# Reading the interface between a minibinder and a DUF473 protein

The target is an archaeal DUF473 domain-containing protein, and the sequence shown may be one domain of it. Its binding site spans a helical face, neighbouring strands and nearby loops.

Target sequence: MRYVVLSGISQQVLKSLETNKVKTIEIRSPHNFLSALETNVGDVIFLTSTSLEDVRPGTTGIIAKINEKQISMHRMVQRTEDFYEEAEVQMARLQLQMKGHARVRRAECCAIGEATVVDADEMKFFEGR

Starting binder, 63 residues in three helices: SIERDIESLKAIILYFYRKYKKAIKEGKSKEVVEFLFRFLKASQNSIKLYVTQPEFRKYFLGQ

Structure prediction before any mutation:
Amino acid sequence: MRYVVLSGISQQVLKSLETNKVKTIEIRSPHNFLSALETNVGDVIFLTSTSLEDVRPGTTGIIAKINEKQISMHRMVQRTEDFYEEAEVQMARLQLQMKGHARVRRAECCAIGEATVVDADEMKFFEGR
Amino acid sequence: SIERDIESLKAIILYFYRKYKKAIKEGKSKEVVEFLFRFLKASQNSIKLYVTQPEFRKYFLGQ
């Protein structure tokens, strides 16, 4: 099954999603935000703590359905030695519903600057043996 | 990596630029066009901050 990937997700976040079954995450990293732009509500996506460059066959992660997707702006304030600057930057929020675990079968070679996609097999209790 | 994140930020700018131009071409409401323009500006701000303000890179690591 092909899944859009969110990589480098902290183990704490993944454990919380496993435990609570529903969790809202904030996506700020550029590569994950780019991948999230290519998703829709109802899509099932693959989340892993593995860094993007290290995702390969055998990498495990969580599959989750997107219940809600919000793209918004966050105001950032930065002061340098010479001046004060205020700017809006983008972020995404996804409400995720835990669906199970999966293992990467084939990492698709994604061009830099594109959404990350993998082909992964769902690991079911009886089928993951 | 920093290089991949910079390329991702460039792709995000292009994404909102295309959406903005498409909305104009399709005659979408002024509210929709302005909303997309704000995201285009926000994506430009993101690459500027990422490149010029190393401390802001922490913001982009929070997920």

All structures and outcomes here are computed predictions, and none comes from an assay.

The binder's first helix lies along target Pro30, Phe33, Leu34 and Leu37. Its second meets the strands around target Met73 and Val89, and its third sits by target Met76. Each design is made from the best design so far, initially the starting binder, and compared with it.

## Aspartate 5 to asparagine

Q: In the first helix, binder Asp5 touches target Pro30 and hydrogen-bonds to His31. What is the expected affinity change with asparagine?

A: None to speak of. Asn5 stays against Pro30 but drops the hydrogen bond, suggesting that neither this bond nor the negative charge contributes much. Aspartate stays.

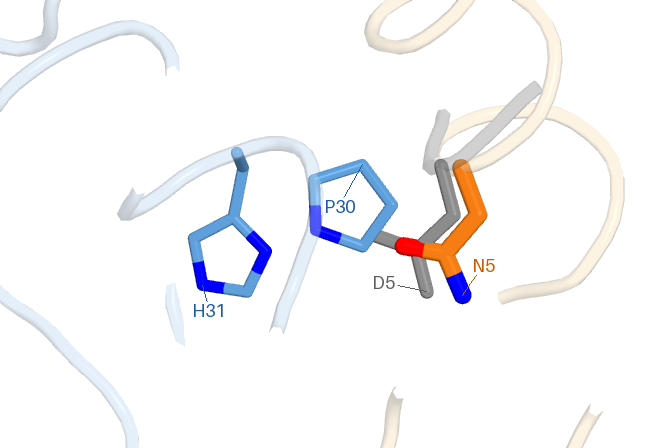
Aspartate 5 to asparagine, with the old side chain gray, the new one orange, and target Pro30 and His31 blue. Here and below, any dashes link polar atoms that lie close in one sampled model; the discussion ignores those that don't recur across predictions.

## Isoleucine 12 to valine

Q: Binder Ile12, midway along the first helix, nestles among target Pro30, Phe33, Leu34 and Leu37. How would valine change engagement?

A: It weakens predicted engagement. Val12 no longer reaches Pro30, and binder Gln63 loses its hydrogen bonds to target Ser29. One carbon shorter, valine probably fills this hydrophobic patch less well. Isoleucine stays.

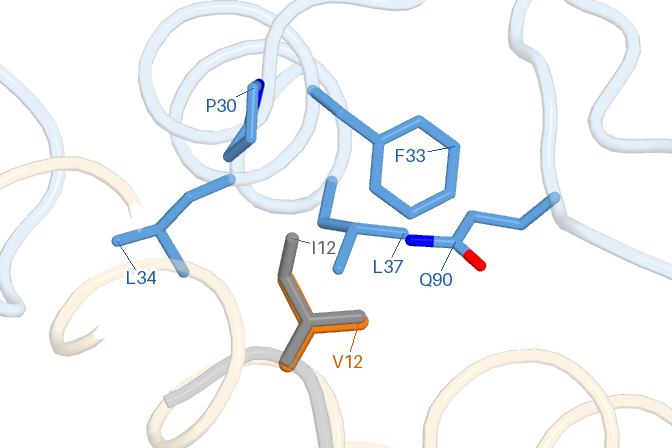
Isoleucine 12 to valine, among target Pro30, Phe33, Leu34 and Leu37.

## Phenylalanine 16 to leucine, alanine 42 to tyrosine

Q: Binder Phe16 rests on target Phe33, while binder Ala42, in the second helix, meets target Met73 and Val89. Do leucine and tyrosine, respectively, improve, impair or maintain predicted binding?

A: They are expected to impair it greatly, and neither is kept. The binder cannot be placed reliably, so there are no new contacts to read. Tyrosine may be too bulky for alanine's space, but either change could be responsible.

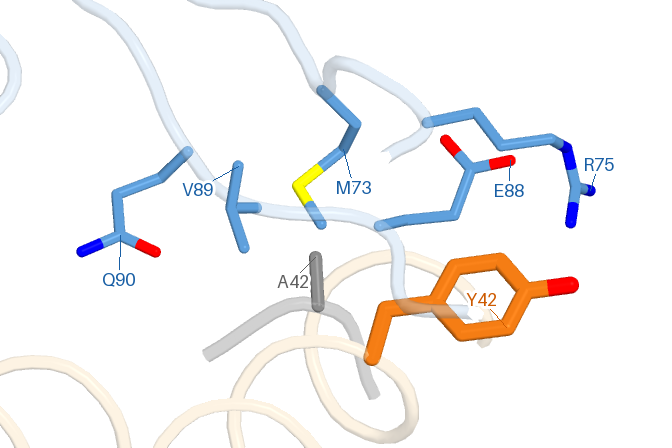
Alanine 42 to tyrosine, near target Met73, Glu88 and Val89.

## Tyrosine 15 to histidine

Q: Binder Tyr15, in the first helix, leans on target Leu37. Is histidine harmful or helpful?

A: Neither, by prediction. His15 also touches Leu37, so a smaller, more polar ring seems adequate here. Tyrosine stays.

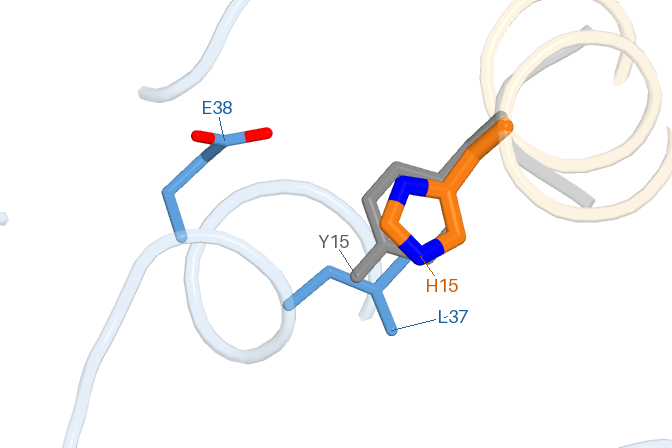
Tyrosine 15 to histidine, beside target Leu37 and Glu38.

## Glutamate 7 to arginine

Q: Binder Glu7, in the first helix, lies against target loop residue Ile112. Is predicted binding better with arginine, or not?

A: No better; it is about the same. Arg7 keeps the contact despite the reversed charge, probably because either side chain can offer its hydrocarbon stem to isoleucine. Glutamate stays.

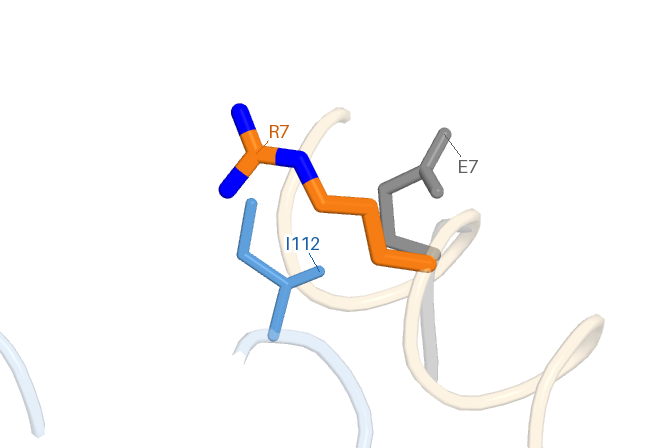
Glutamate 7 to arginine, beside target Ile112.

## Serine 43 to tyrosine, serine 46 to phenylalanine

Q: In the second helix, binder Ser43 grazes target Gln90, while binder Ser46 hydrogen-bonds to it and touches target Val89. What is the expected affinity change with tyrosine at 43 and phenylalanine at 46?

A: A large decrease. The binder shifts, neither ring finds a lasting contact, and binder Arg38 loses its salt bridge to target Glu88. This face probably lacks room for the pair, though their separate effects are unknown. Both serines stay.

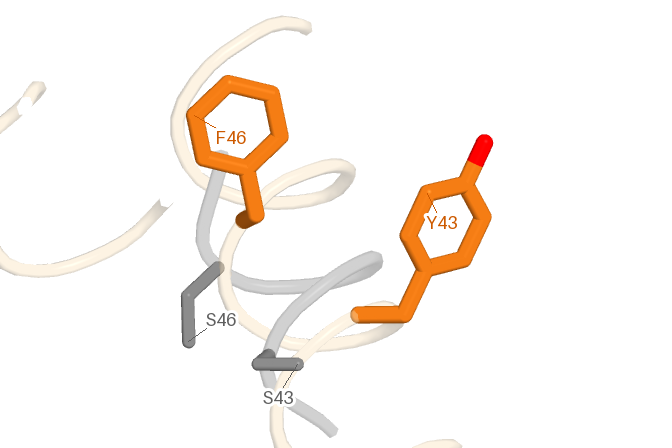
Serine 43 to tyrosine and serine 46 to phenylalanine, with the old binder overlaid on the new pose.

## Arginine 4 to lysine

Q: Early in the first helix, binder Arg4 touches target Leu52 and forms a salt bridge with Glu53. How would lysine change engagement?

A: It leaves modelled engagement about unchanged. Lys4 only brushes Glu53, so the salt bridge appears dispensable, perhaps because water competes for these charges. Arginine stays.

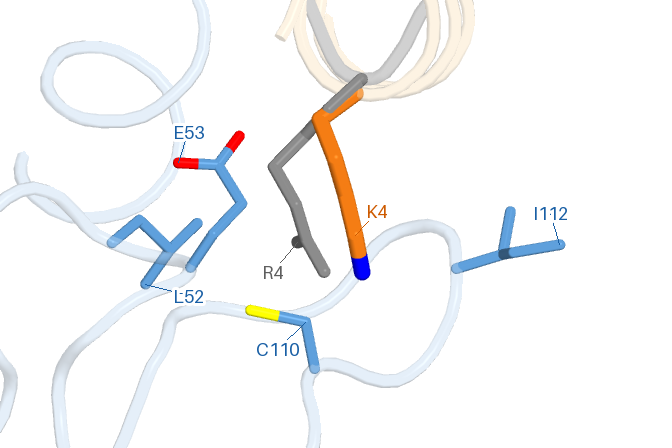
Arginine 4 to lysine, near target Leu52 and Glu53.

## Glutamine 63 to phenylalanine

Q: The binder's last residue, Gln63, touches target Ile9 and hydrogen-bonds to Ser29. Does phenylalanine improve, impair or maintain modelled binding?

A: The prediction is an improvement, making this the best design so far. Phe63 contacts target Ile9, Val13 and Ile27, while its backbone hydrogen-bonds to target Asn32 and the backbone of Arg28. Hydrophobic burial, the new backbone pairing or both may outweigh the lost Ser29 bonds.

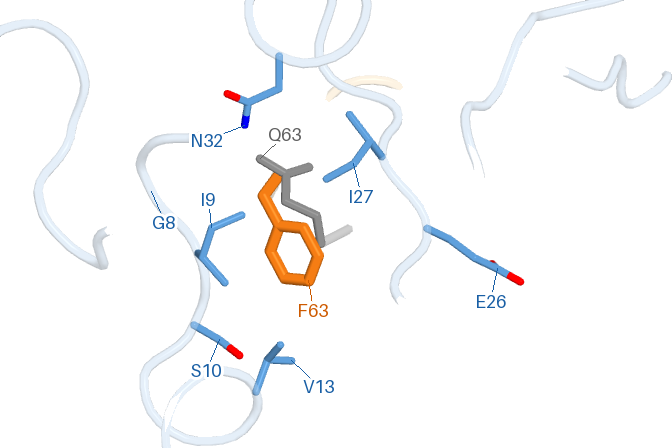
Glutamine 63 to phenylalanine, with target Ile9, Val13, Ile27 and Asn32.

## Serine 8 to threonine

Q: Binder Ser8, in the first helix, sits against target Pro30. Is threonine harmful or helpful?

A: Harmful, by prediction. Thr8 also reaches target Leu34, but binder Ala11 loses that same partner and binder Ile12 loses target Leu37. Branching close to the backbone may nudge the helix out of its seat. Serine stays.

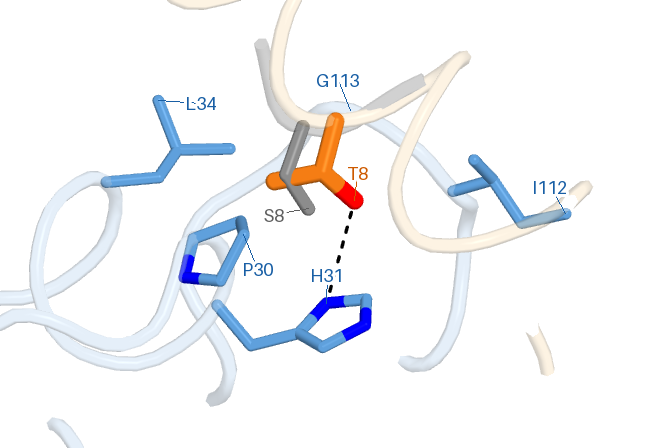
Serine 8 to threonine, near target Pro30, His31 and Leu34.

## Phenylalanine 16 to methionine

Q: Binder Phe16 now touches both Phe33 and Leu37 on the target's helix. Is predicted binding better with methionine, or not?

A: No, it is worse. Met16 holds no consistent contact with the target. A flexible chain probably covers this hydrophobic surface less well than a rigid ring. Phenylalanine stays.

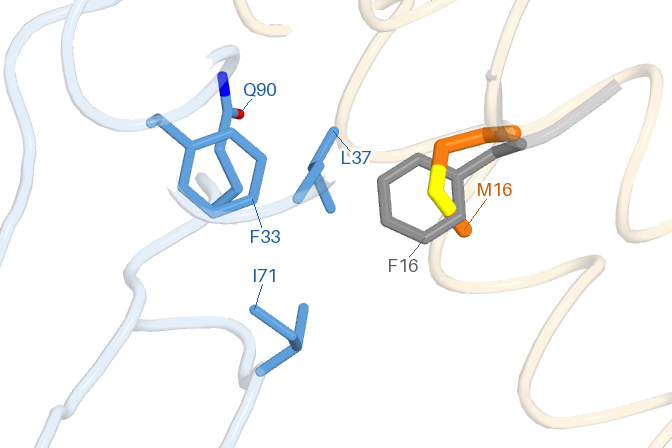
Phenylalanine 16 to methionine, near target Phe33, Leu37 and Ile71.

## Serine 8 to threonine, phenylalanine 63 to asparagine

Q: Binder Ser8 touches target Pro30, and binder Phe63 lies on target Ile9, Val13 and Ile27. What is the expected affinity change with threonine at 8 and asparagine at 63?

A: Essentially none, and neither is kept. Thr8 again adds target Leu34. Asn63 retains target Ile9 and the Arg28 backbone bond, adding hydrogen bonds to target Ser10 and Ser29. Since threonine alone fares worse, asparagine appears to compensate, perhaps through these polar contacts.

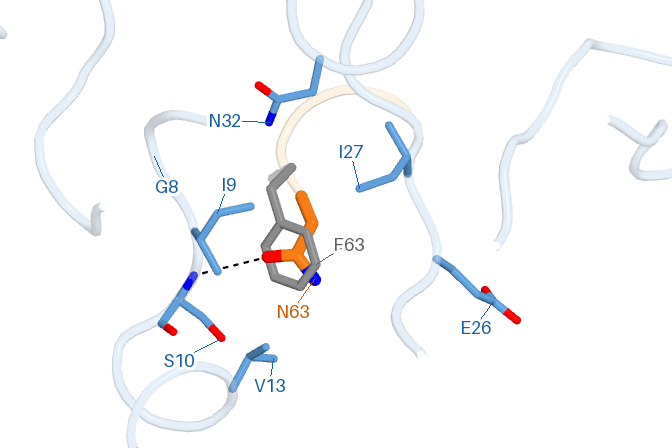
Phenylalanine 63 to asparagine, with target Ile9, Ser10, Val13 and Ile27.

## Phenylalanine 39 to leucine, phenylalanine 60 to tryptophan

Q: Binder Phe39, in the second helix, meets target Ile71, Ser72, Met73 and Gln90. Binder Phe60, in the third, touches target Pro30. How would leucine at 39 and tryptophan at 60 change engagement?

A: They strengthen predicted engagement, and both carry forward. Leu39 keeps Ile71 and Met73, while Trp60 spans target Ser29, Pro30, Met76 and Val89. The larger ring may help by bridging the target's helix and strands, but neither change is tested alone.

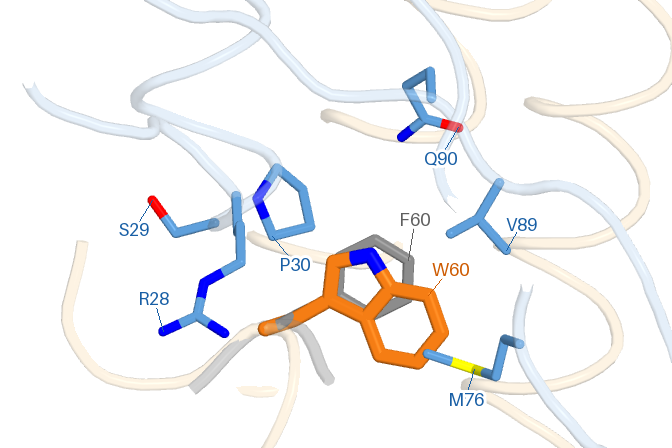
Phenylalanine 60 to tryptophan, among target Ser29, Pro30, Met76 and Val89.

## Asparagine 45 to lysine, tyrosine 59 to glutamine

Q: Binder Asn45 touches target Ala87 and hydrogen-bonds to the Glu88 backbone. Binder Tyr59, in the third helix, covers target Arg28, His74, Met76 and Val89. Do lysine at 45 and glutamine at 59 improve, impair or maintain computed binding?

A: They are predicted to impair it severely, and both are dropped. Lys45 trades the backbone bond for a salt bridge with target Glu85, while Gln59 retains only Met76. The new charge pair apparently cannot offset the combined losses.

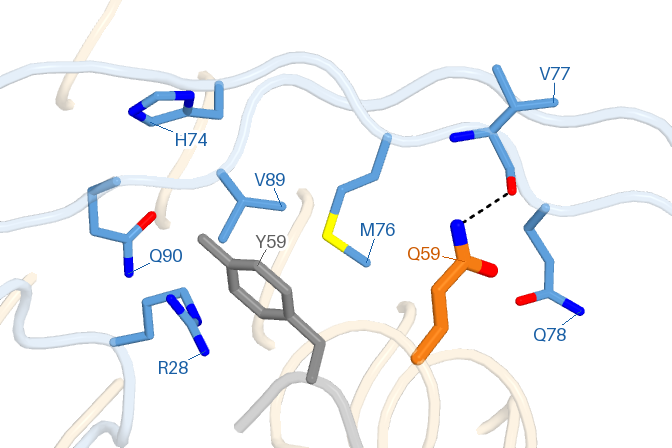
Tyrosine 59 to glutamine, with target Arg28, His74, Met76 and Val89.

## Arginine 4 to leucine, tryptophan 60 to aspartate

Q: Binder Arg4 now engages target Leu52, Glu53, Cys110 and Ile112, while binder Trp60 spans target Ser29, Pro30, Met76 and Val89. Is pairing leucine at 4 with aspartate at 60 harmful or helpful?

A: Very harmful, by prediction, so neither is kept. Leu4 retains only Leu52. Asp60 turns to target Ile27 and hydrogen-bonds to Arg28, Ser29 and Asn32. Replacing a hydrophobic bridge with a charge is plausibly costly, though losing arginine may also matter.

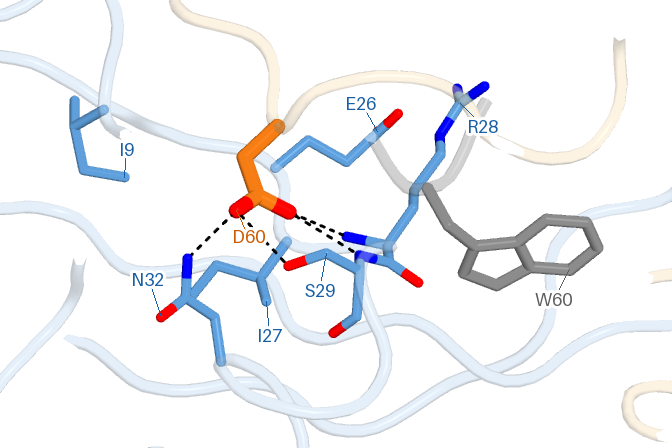
Tryptophan 60 to aspartate, with the old binder overlaid on the new pose near target Ile27, Arg28, Ser29 and Asn32.

## Leucine 9 to isoleucine, phenylalanine 56 to isoleucine

Q: Binder Leu9, in the first helix, touches target Pro30. Binder Phe56, in the third, touches target Met76 and Gln78. Is predicted binding better with isoleucine at both, or not?

A: No, it is far worse, and both are dropped. Each isoleucine keeps its predecessor's partners, so direct contacts do not explain this. Binder Tyr59 loses target Val89 and binder Trp60 loses target Met76, hinting that branching near the backbone may disturb helix packing.

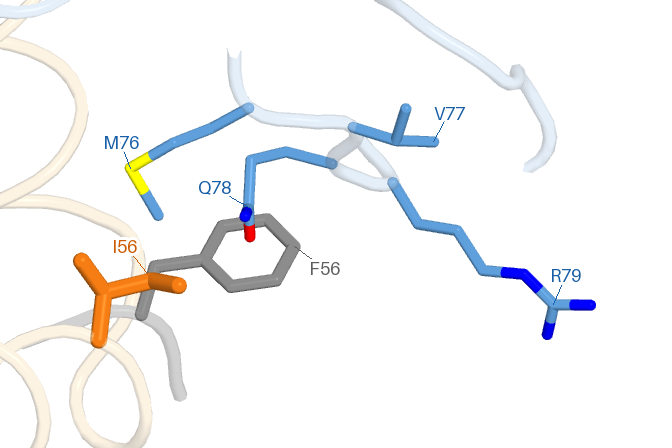
Phenylalanine 56 to isoleucine, beside target Met76 and Gln78.

## Isoleucine 12 to tyrosine, arginine 38 to alanine

Q: Binder Ile12 sits among target Pro30, Phe33, Leu34 and Leu37. Binder Arg38, in the second helix, touches target Met73 and pairs with Glu88. What is the expected affinity change with tyrosine at 12 and alanine at 38?

A: A large decrease, so neither is kept. Tyr12 exchanges Leu37 for target Gln90, and Ala38 keeps Met73 without the salt bridge. A poorly fitting ring, the missing charge pair or both could account for it.

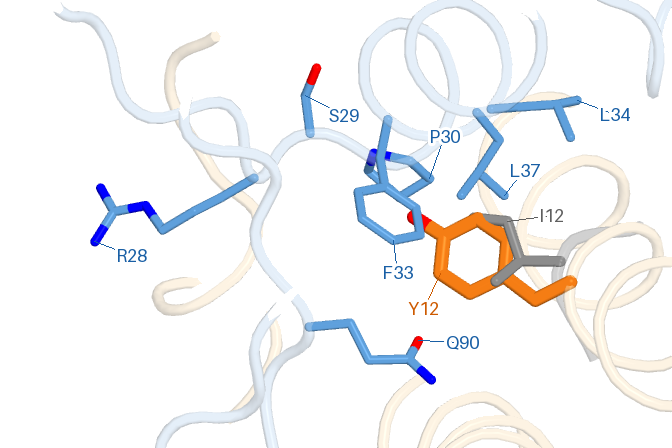
Isoleucine 12 to tyrosine, among target Pro30, Phe33, Leu34, Leu37 and Gln90.

## Serine 8 to tyrosine, phenylalanine 56 to alanine

Q: Binder Ser8 touches target Pro30, and binder Phe56 rests on target Met76 and Gln78. How would tyrosine at 8 and alanine at 56 change engagement?

A: They strengthen modelled engagement, and both carry forward. Tyr8 reaches across target Pro30, His31, Leu34, Leu52, Ile112 and Gly113, while Ala56 only skims its neighbours on the target. The ring may fill space that serine leaves empty, although the pairing prevents crediting it alone.

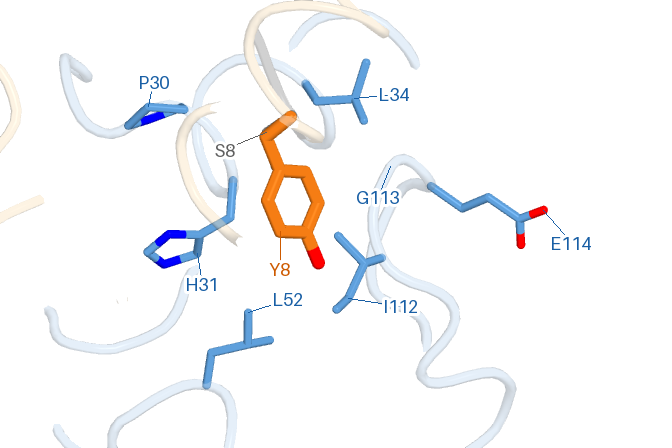
Serine 8 to tyrosine, among target Pro30, His31, Leu34, Leu52, Ile112 and Gly113.

## What this target wants from a binder

The best design overall carries serine 8 to tyrosine, phenylalanine 39 to leucine, phenylalanine 56 to alanine, phenylalanine 60 to tryptophan and glutamine 63 to phenylalanine. It is predicted to bind far better than the starting binder, with a confidently modelled interface.

Final sequence: SIERDIEYLKAIILYFYRKYKKAIKEGKSKEVVEFLFRLLKASQNSIKLYVTQPEARKYWLGF

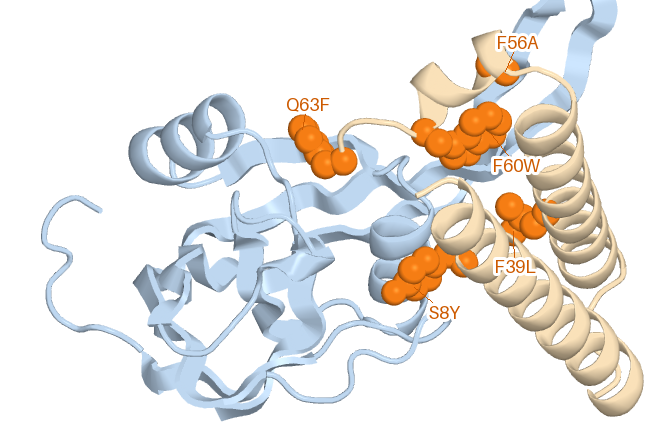
The final complex, with the target pale blue, the binder pale orange and side chains that differ from the start as orange spheres.

The predictions favor close hydrophobic cover of the target's helix from Pro30 to Leu37, with isoleucine at binder position 12 and phenylalanine at 16. Paired changes also point to large aromatic side chains at binder positions 8, 59 and 60. At 63, phenylalanine is favored over glutamine, and asparagine looks workable too; both pair with the backbone of target Arg28.

Facing the target's strands, the predictions favor keeping binder positions 42, 43 and 46 small and retaining binder Arg38 and Asn45 to engage target Glu88, though all this evidence comes from pairs. Binder positions 4, 5, 7 and 15 tolerate the single changes tried.

The predictions argue against valine at 12, methionine at 16 and threonine alone at 8. They also disfavor designs that crowd the second helix with rings, put isoleucine at both 9 and 56, or replace the rings at 59 or 60 with smaller polar side chains.